Interviewer: The starting design is a nanobody against an excisionase from Actinomycetes, with both chains numbered sequentially.

Target: MSTDRLWTLQELAKFLGVPTQSIYQMNWKGTGPRSYKVGRHRRYDPRDVQQWLETRSSDAGSGR

Nanobody: QVQLQESGGGLVQAGGSLRLSCKASGITSRINITTWYRQAPGKERELVALINNNGYIATVDSVKGRFTISRDNVQNTVYLEMNNLKPEDTAVYYCNAFVFDFLRDYWGQGTQVTVSS

Predicted starting complex, target first:
């Protein structure tokens, strides 16, 4: 998996399997992965996205 | 509550093949991403491959061309086809399901894969 370039918001939506509207709402709520503004656009580091997914894993199945 | 059951692990010789299965039950919302992880003794858990609900696939370079992830939506099962296995592929393989609507993931208990030289 390539992690050496930033993703667009559209690429993040494709990765998560959701419409871009869901990414916008996640950004409004502050519940999404870290993002970076490059001009008028949001960008996402795939490594930050994976870290964000892993912090969800503190539930009963992962118990840690 | 999503429950995941892995199967298909075992002992094989180097160069051999195995197919792992991750069957999901208790599904009350769409699983957006199913991910296979592995953890070798004394090492940190690492991502191997993932597939999302729209068919997007990502695979780590170390297994690219040898491992193939796929999904059967009728059976609610995700497969990891592992070919040309090497001793360094020896690990417990875990299946993980991420549900965006709950911002939550679920883990299976794991299945052991052992590759002898």
């Amino acid at each position: 998996m390539s992690t050496d370039r930033l993703w667009t918001l559209q690429e993040l939506a494709k990765f998560l399997g959701v419409p871009t509207q869901s990414i916008y709402q996640m950004n409004w709520k502050g519940t999404g992965p870290r993002s970076y503004k490059v001009g008028r656009h949001r960008r996402y580091d795939p490594r930050d996205v994976q870290q964000w997914l892993e912090t969800r894993s503190s539930d009963a199945g992962s118990g840690r | 509550q999503v429950q995941l059951q892995e199967s298909g692990g075992g002992l094989v010789q180097a160069g051999g093949s195995l197919r792992l299965s991750c069957k999901a039950s208790g599904i009350t919302s769409r699983i957006n991403i199913t991910t296979w992880y592995r953890q070798a003794p004394g090492k940190e858990r690492e991502l191997v491959a993932l597939i999302n609900n729209n068919g997007y696939i990502a695979t780590v370079d170390s297994v690219k061309g040898r491992f193939t992830i796929s999904r059967d939506n009728v059976q609610n099962t995700v497969y990891l086809e592992m070919n040309n296995l090497k001793p360094e592929d020896t690990a417990v393989y875990y299946c993980n399901a991420f549900v965006f609507d709950f911002l939550r993931d679920y883990w299976g208990q794991g299945t052991q894969v052992t590759v002898s030289s």

How does it sit?

Designer: The binder's CDR1 and CDR2 gather around target residues Lys14 to Gly17, while CDR3 reaches across to target Met26, Trp52 and Ser57. Every structure and outcome here is computed, with no affinity measured. Each step is compared with the parent, the best design so far.

Interviewer: Do N52I and A58G improve predicted affinity? Binder Asn52 hydrogen-bonds to the backbone of target Lys14 and Phe15, and binder Ala58 rests on target Met1.

Designer: No, predicted affinity is far poorer, with no reliable pose. Isoleucine's side chain cannot hydrogen-bond and glycine has none to pack, so either could be responsible.

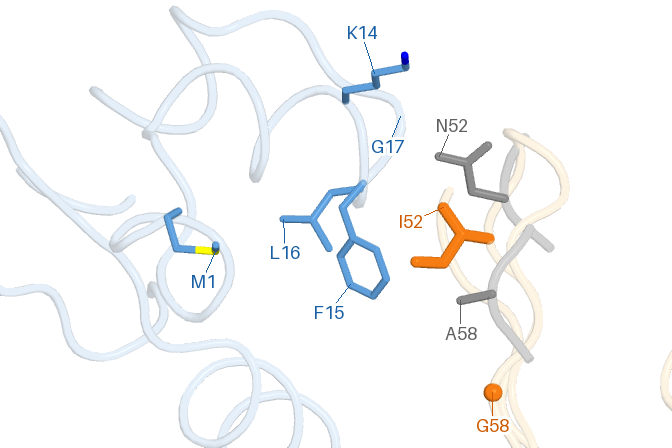
N52I and A58G near target Met1, Lys14 and Phe15, with old side chains gray, new ones orange and target residues blue. Each close-up shows one of several predicted models, with close polar atoms joined by dashes; the text follows the consensus of the predictions, so the two can differ.

Interviewer: Do L50F and F98L help binding? Binder Leu50 meets target Phe15, and binder Phe98 meets target Trp52 and Leu53.

Designer: No, predicted binding is much worse, and the placement is uncertain. Both positions stay hydrophobic, which suggests shape matters too.

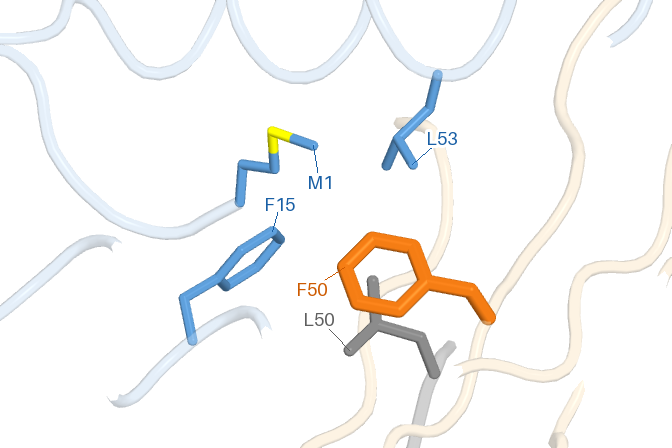
L50F near target Phe15 and Leu53.

Interviewer: How do F98G and F100L affect recognition? Alongside Phe98, the binder's Phe100 covers target Leu16, Val18, Ser22 and Met26.

Designer: Predicted recognition suffers, and no convincing pose emerges. Removing both rings probably leaves that largely hydrophobic surface poorly covered.

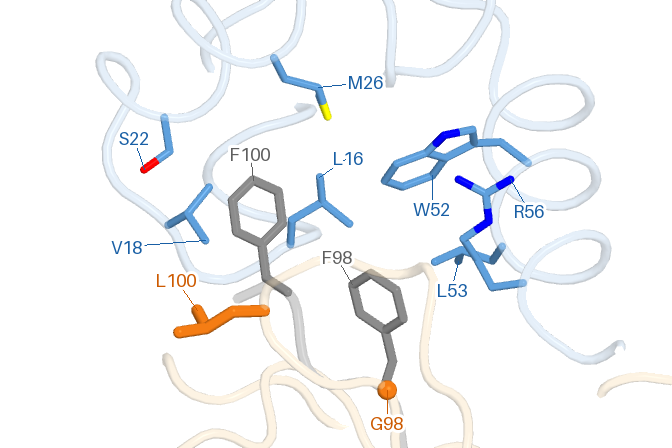
F98G and F100L overlaid on the parent's pose, near target Leu16, Met26 and Trp52.

Interviewer: Will I33N with Y56N bind worse? Binder Ile33 touches target Phe15, Leu16 and Leu53, and binder Tyr56 leans on that same Phe15.

Designer: Yes, far worse in the prediction, with no settled pose. Polar amides are likely poor partners for these oily side chains.

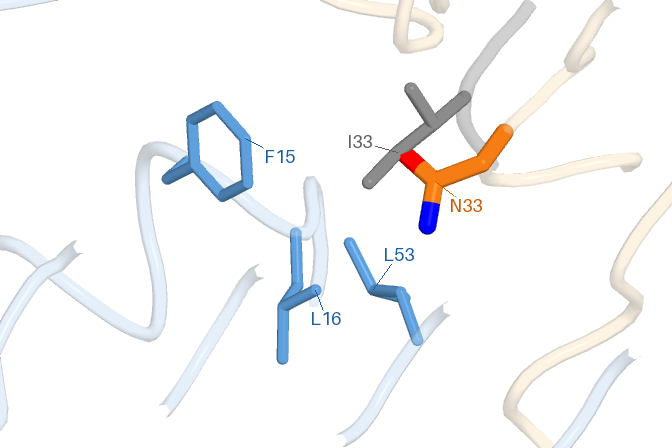
I33N near target Phe15, Leu16 and Leu53.

Interviewer: Do N32G and F98L raise affinity? Binder Asn32 hydrogen-bonds to the backbone of target Leu16 and Gly17, and binder Phe98 lies against target Trp52 and Leu53.

Designer: No, computed affinity falls sharply, and the pose is unresolved. Losing the amide, the ring or both could explain it.

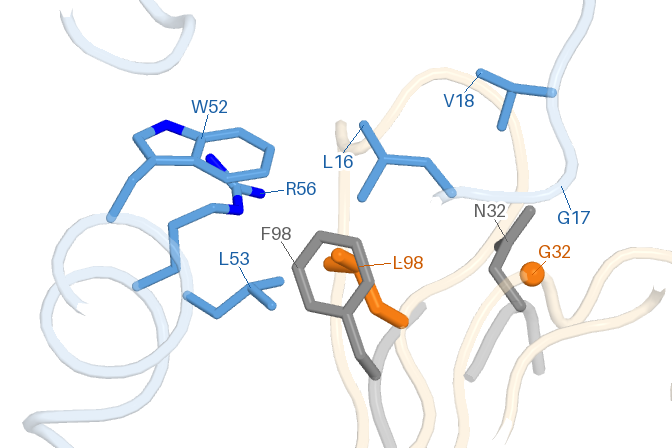
N32G and F98L near target Leu16, Gly17 and Trp52.

Interviewer: Do N32M and R104N strengthen binding? One replaces that same hydrogen-bonding asparagine, the other a binder arginine with no lasting target contact.

Designer: No, expected binding drops steeply, without a dependable pose. I suspect the lost backbone bonds, although the arginine could matter indirectly.

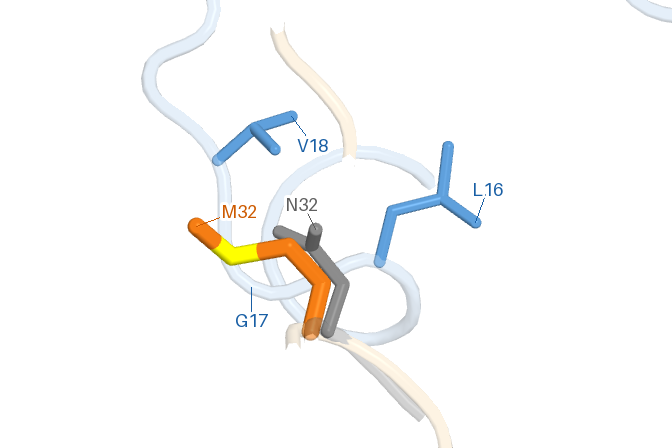
N32M near target Leu16, Gly17 and Val18.

Interviewer: What do N52F and F100S do to recognition? Binder Asn52 holds the target backbone at Lys14 and Phe15, and binder Phe100 spans target Leu16 to Met26.

Designer: Modelled recognition suffers badly, and the placement is unclear. A ring replaces a polar contact and a small polar residue replaces a ring, plausibly mismatching both sites.

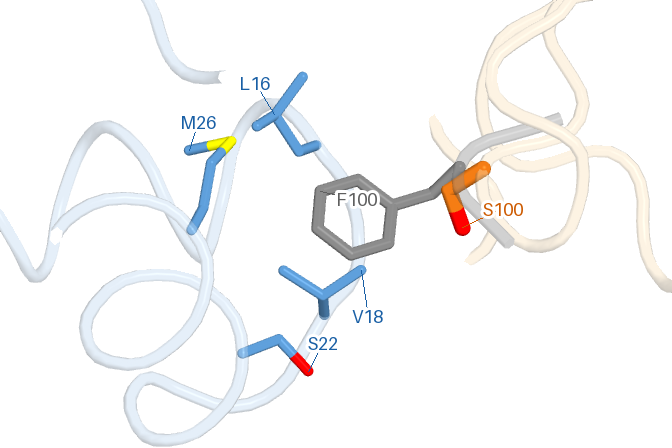
F100S overlaid on the parent's pose, near target Leu16, Val18 and Met26.

Interviewer: Is N53S with F98M a weaker binder? Binder Asn53 rests on target Gly17 and bonds to its backbone, while binder Phe98 meets target Trp52 and Leu53.

Designer: Yes, it is predicted to be much weaker, with no trustworthy pose. Serine may be too short for the bond, and flexible methionine may poorly imitate a flat ring.

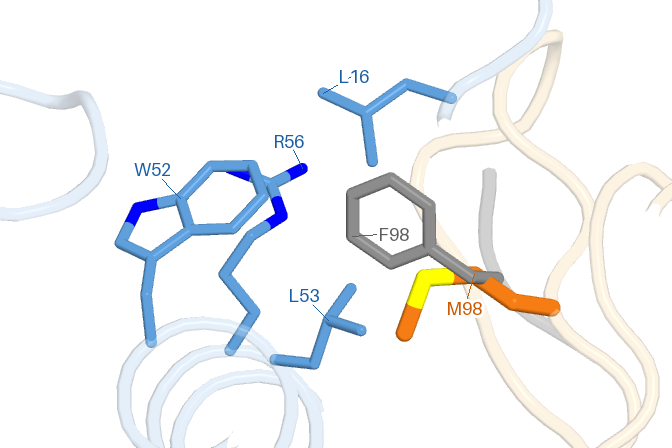
F98M near target Trp52 and Leu53.

Interviewer: Do L50M and Y56Q give better affinity? Both original binder residues touch target Phe15.

Designer: No, predicted affinity is far lower, and the pose is in doubt. Changing one neighbour's shape while making the other polar may loosen the packing around that ring.

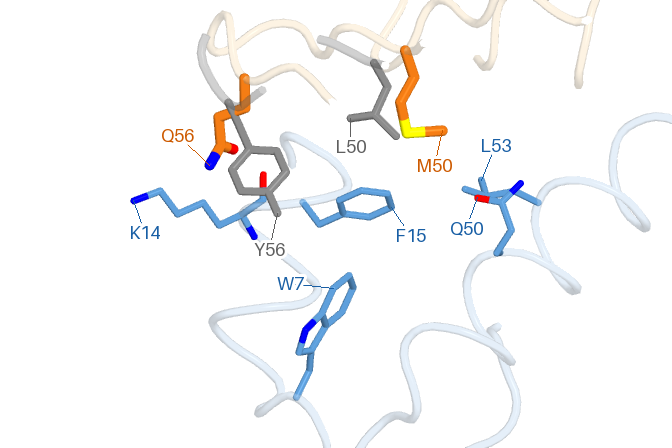
L50M and Y56Q near target Lys14 and Phe15.

Interviewer: Do L50W and N52F improve binding? The binder's leucine meets the side chain of target Phe15, and its asparagine the backbone there.

Designer: No, computed binding is much worse, with no clear placement. Two big rings may crowd the site, and the asparagine's bonds cannot form.

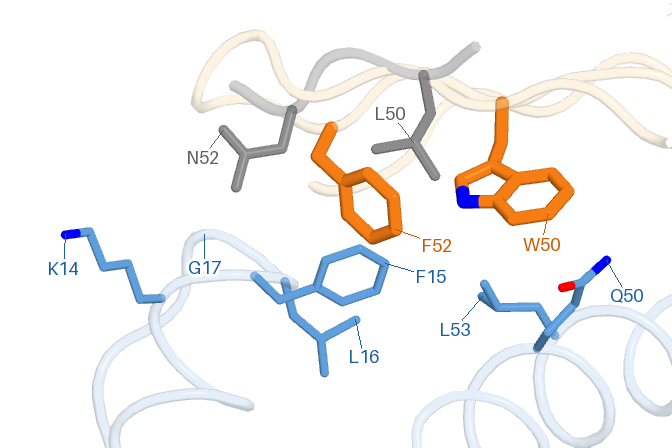
L50W and N52F near target Lys14, Phe15 and Leu53.

Interviewer: How does recognition respond to N54V and A58I? Binder Asn54 only grazes target Gly17, and binder Ala58 sits on target Met1.

Designer: Predicted recognition improves, so this becomes the parent. Binder Ile58 reaches target Phe15 as well as Met1, and binder Tyr37 gains a hydrogen bond to target Gln50. Val54 makes no steady contact, so the isoleucine's longer hydrophobic reach is the likelier cause, though it isn't tested alone.

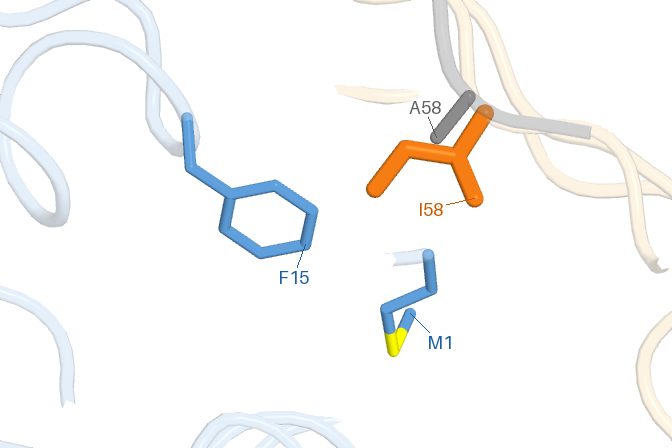
A58I near target Met1 and Phe15.

Interviewer: Will N52F with T59N bind worse? Binder Asn52 keeps its two backbone partners, while binder Thr59 now just brushes target Met1.

Designer: Yes, far worse by prediction, with no firm pose. Since the threonine contributes little contact, suspicion falls on losing Asn52.

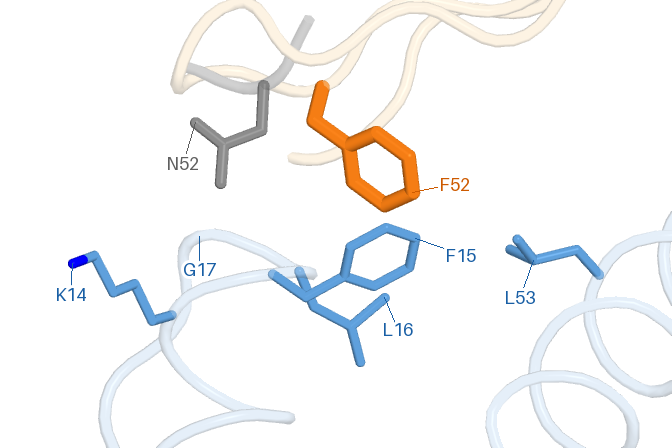
N52F near target Lys14 and Phe15.

Interviewer: Do Y56I and D105S increase affinity? Binder Tyr56 now lies on target Lys14 and Phe15, and binder Asp105 skims target Leu53, Glu54, Arg56 and Ser57.

Designer: Yes, predicted affinity is far better, and both swaps carry forward. Binder Ile56 packs against target Met1 and Lys14, while binder Ile58 trades Met1 for target Thr3. Binder Ser105 and Phe98 both pack against target Arg56. Compact side chains may allow a closer fit, and removing a negative charge near target Glu54 may help, but the credit can't be divided.

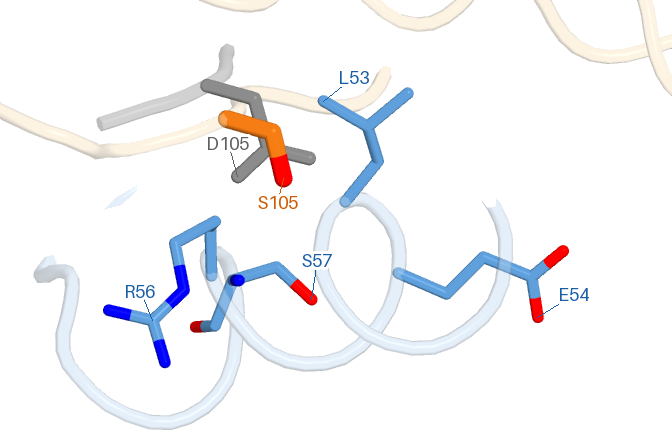
D105S near target Glu54, Arg56 and Ser57.

Interviewer: Do N52W and F100L help this parent bind? Binder Asn52 still bonds to the target backbone, and binder Phe100 still covers target Leu16, Val18, Ser22 and Met26.

Designer: No, expected binding is much poorer, and the pose is unreliable. Tryptophan probably can't reproduce the amide's bonds, and leucine offers less surface than phenylalanine.

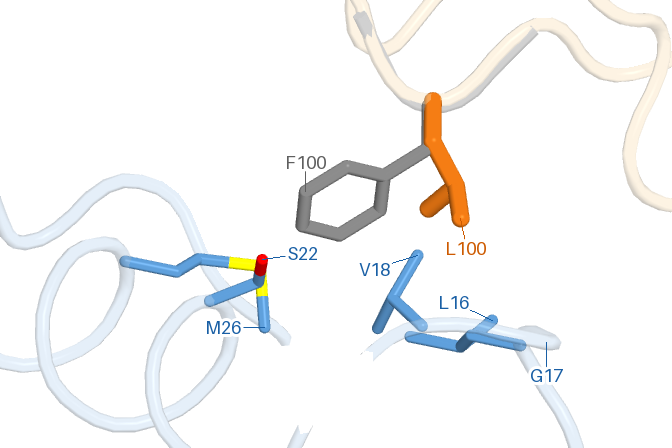
F100L overlaid on the parent's pose, near target Leu16, Val18 and Met26.

Interviewer: What happens to recognition with N32K and F98W? Binder Asn32 bonds to the backbone of target Leu16, and binder Phe98 touches target Trp52, Leu53 and Arg56.

Designer: Computed recognition suffers greatly, with no credible pose. Lysine may overshoot the backbone, and tryptophan, though aromatic, may not fit phenylalanine's space.

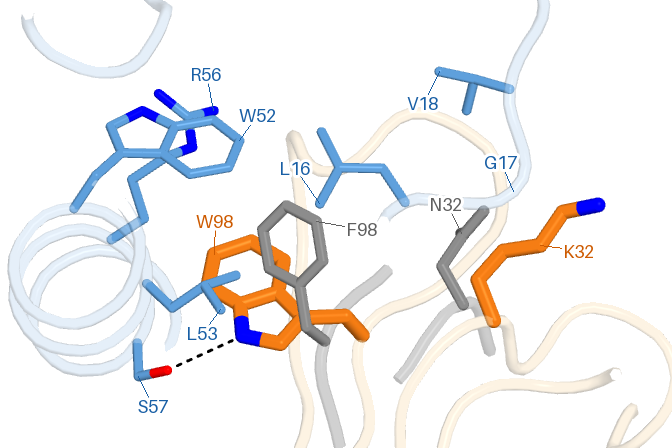
N32K and F98W near target Leu16, Trp52 and Arg56.

Interviewer: Is D101E with S105G going to bind worse? Binder Asp101 has no regular target contact, and binder Ser105 rests on target Arg56.

Designer: No, it is predicted to bind better and becomes the parent. Binder Glu101 still makes no steady contact, but the backbones of binder Gly105 and Leu103 now hydrogen-bond to target Arg56. Binder Asn96 gains a bond to target Ser57, while binder Trp107 trades its bond there for packing, and binder Tyr37 loses one to target Glu54. Glycine plausibly lets the loop settle closer, though the glutamate could contribute indirectly.

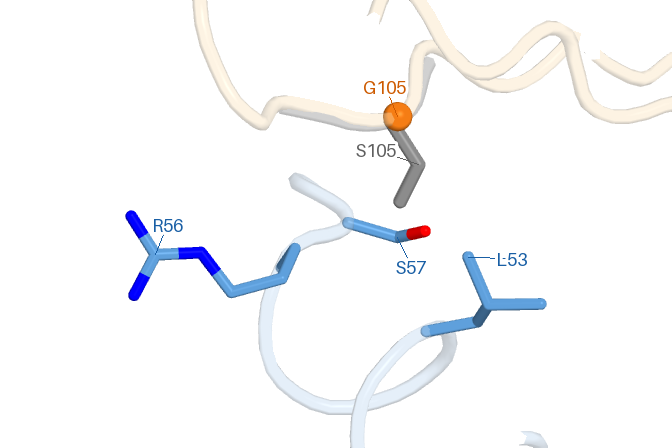
S105G near target Arg56 and Ser57.

Interviewer: Do N32L and L103P bring better affinity? Binder Asn32 bonds to target Leu16 and Gly17, and binder Leu103 packs against target Trp52 besides its backbone bond.

Designer: No, modelled affinity is far poorer, with no secure pose. Leucine lacks the amide, and proline restricts the backbone and removes its NH, so both could disrupt hydrogen bonding.

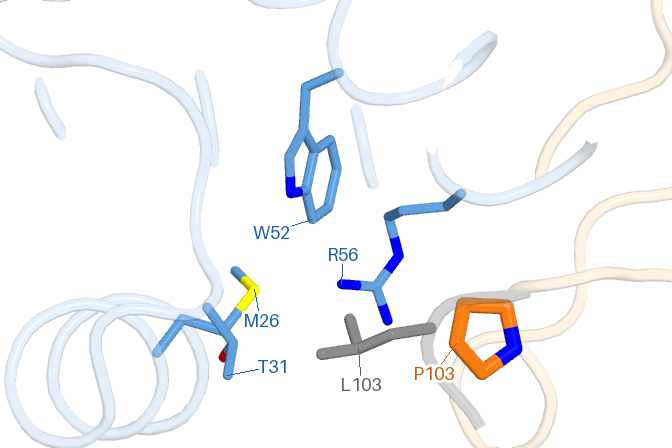
L103P near target Trp52 and Arg56.

Interviewer: Do N53I and I58K improve binding? Binder Asn53 bonds to target Gly17, and binder Ile58 nestles against target Thr3, Trp7 and Phe15.

Designer: No, predicted binding is worse. Binder Ile53 still touches target Gly17 but loses the bond, binder Lys58 only skims target Trp7 and Phe15, and binder Ile56 loses target Met1. The missing bond and thinner hydrophobic packing probably both count.

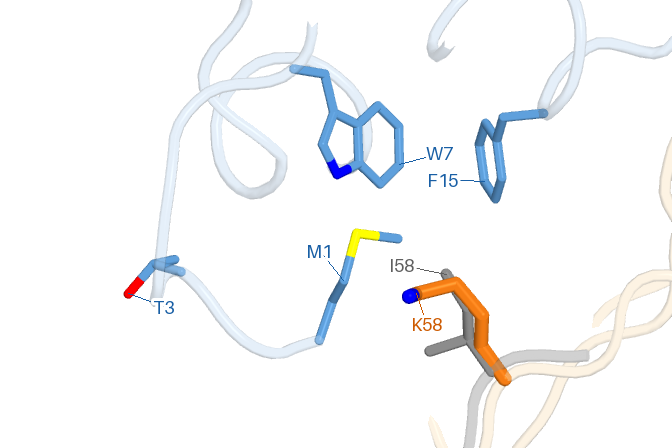
I58K near target Thr3, Trp7 and Phe15.

Interviewer: Which design comes out best?

Designer: The one carrying N54V, Y56I, A58I, D101E and D105G. Its predicted binding is far better than the start's, and its modelled interface is confident.

Its sequence: QVQLQESGGGLVQAGGSLRLSCKASGITSRINITTWYRQAPGKERELVALINNVGIIITVDSVKGRFTISRDNVQNTVYLEMNNLKPEDTAVYYCNAFVFEFLRGYWGQGTQVTVSS

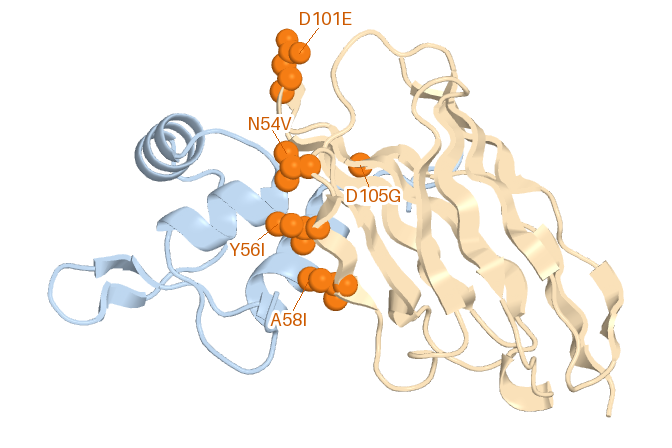
The final complex, with the target pale blue, the binder pale orange and side chains changed from the start as orange spheres.

Interviewer: So what does this target want?

Designer: The predictions favor binder asparagines at 32, 52 and 53, bonding to the target backbone from Lys14 to Gly17. Around target Phe15 and its neighbours, they favor aliphatic side chains: the binder's Ile33, Leu50, Ile56 and Ile58. Binder Phe98 suits target Trp52 and Leu53, and binder Phe100 suits the patch from target Leu16 to Met26. Near target Arg56, they favor binder Leu103 and a glycine at 105, both bonding through their backbones.

They argue against replacing those asparagines or phenylalanines, and against rings at binder position 50, polar residues at 33, 56 or 58, and proline at 103. Since the swaps all come in pairs, each single-position preference remains an inference.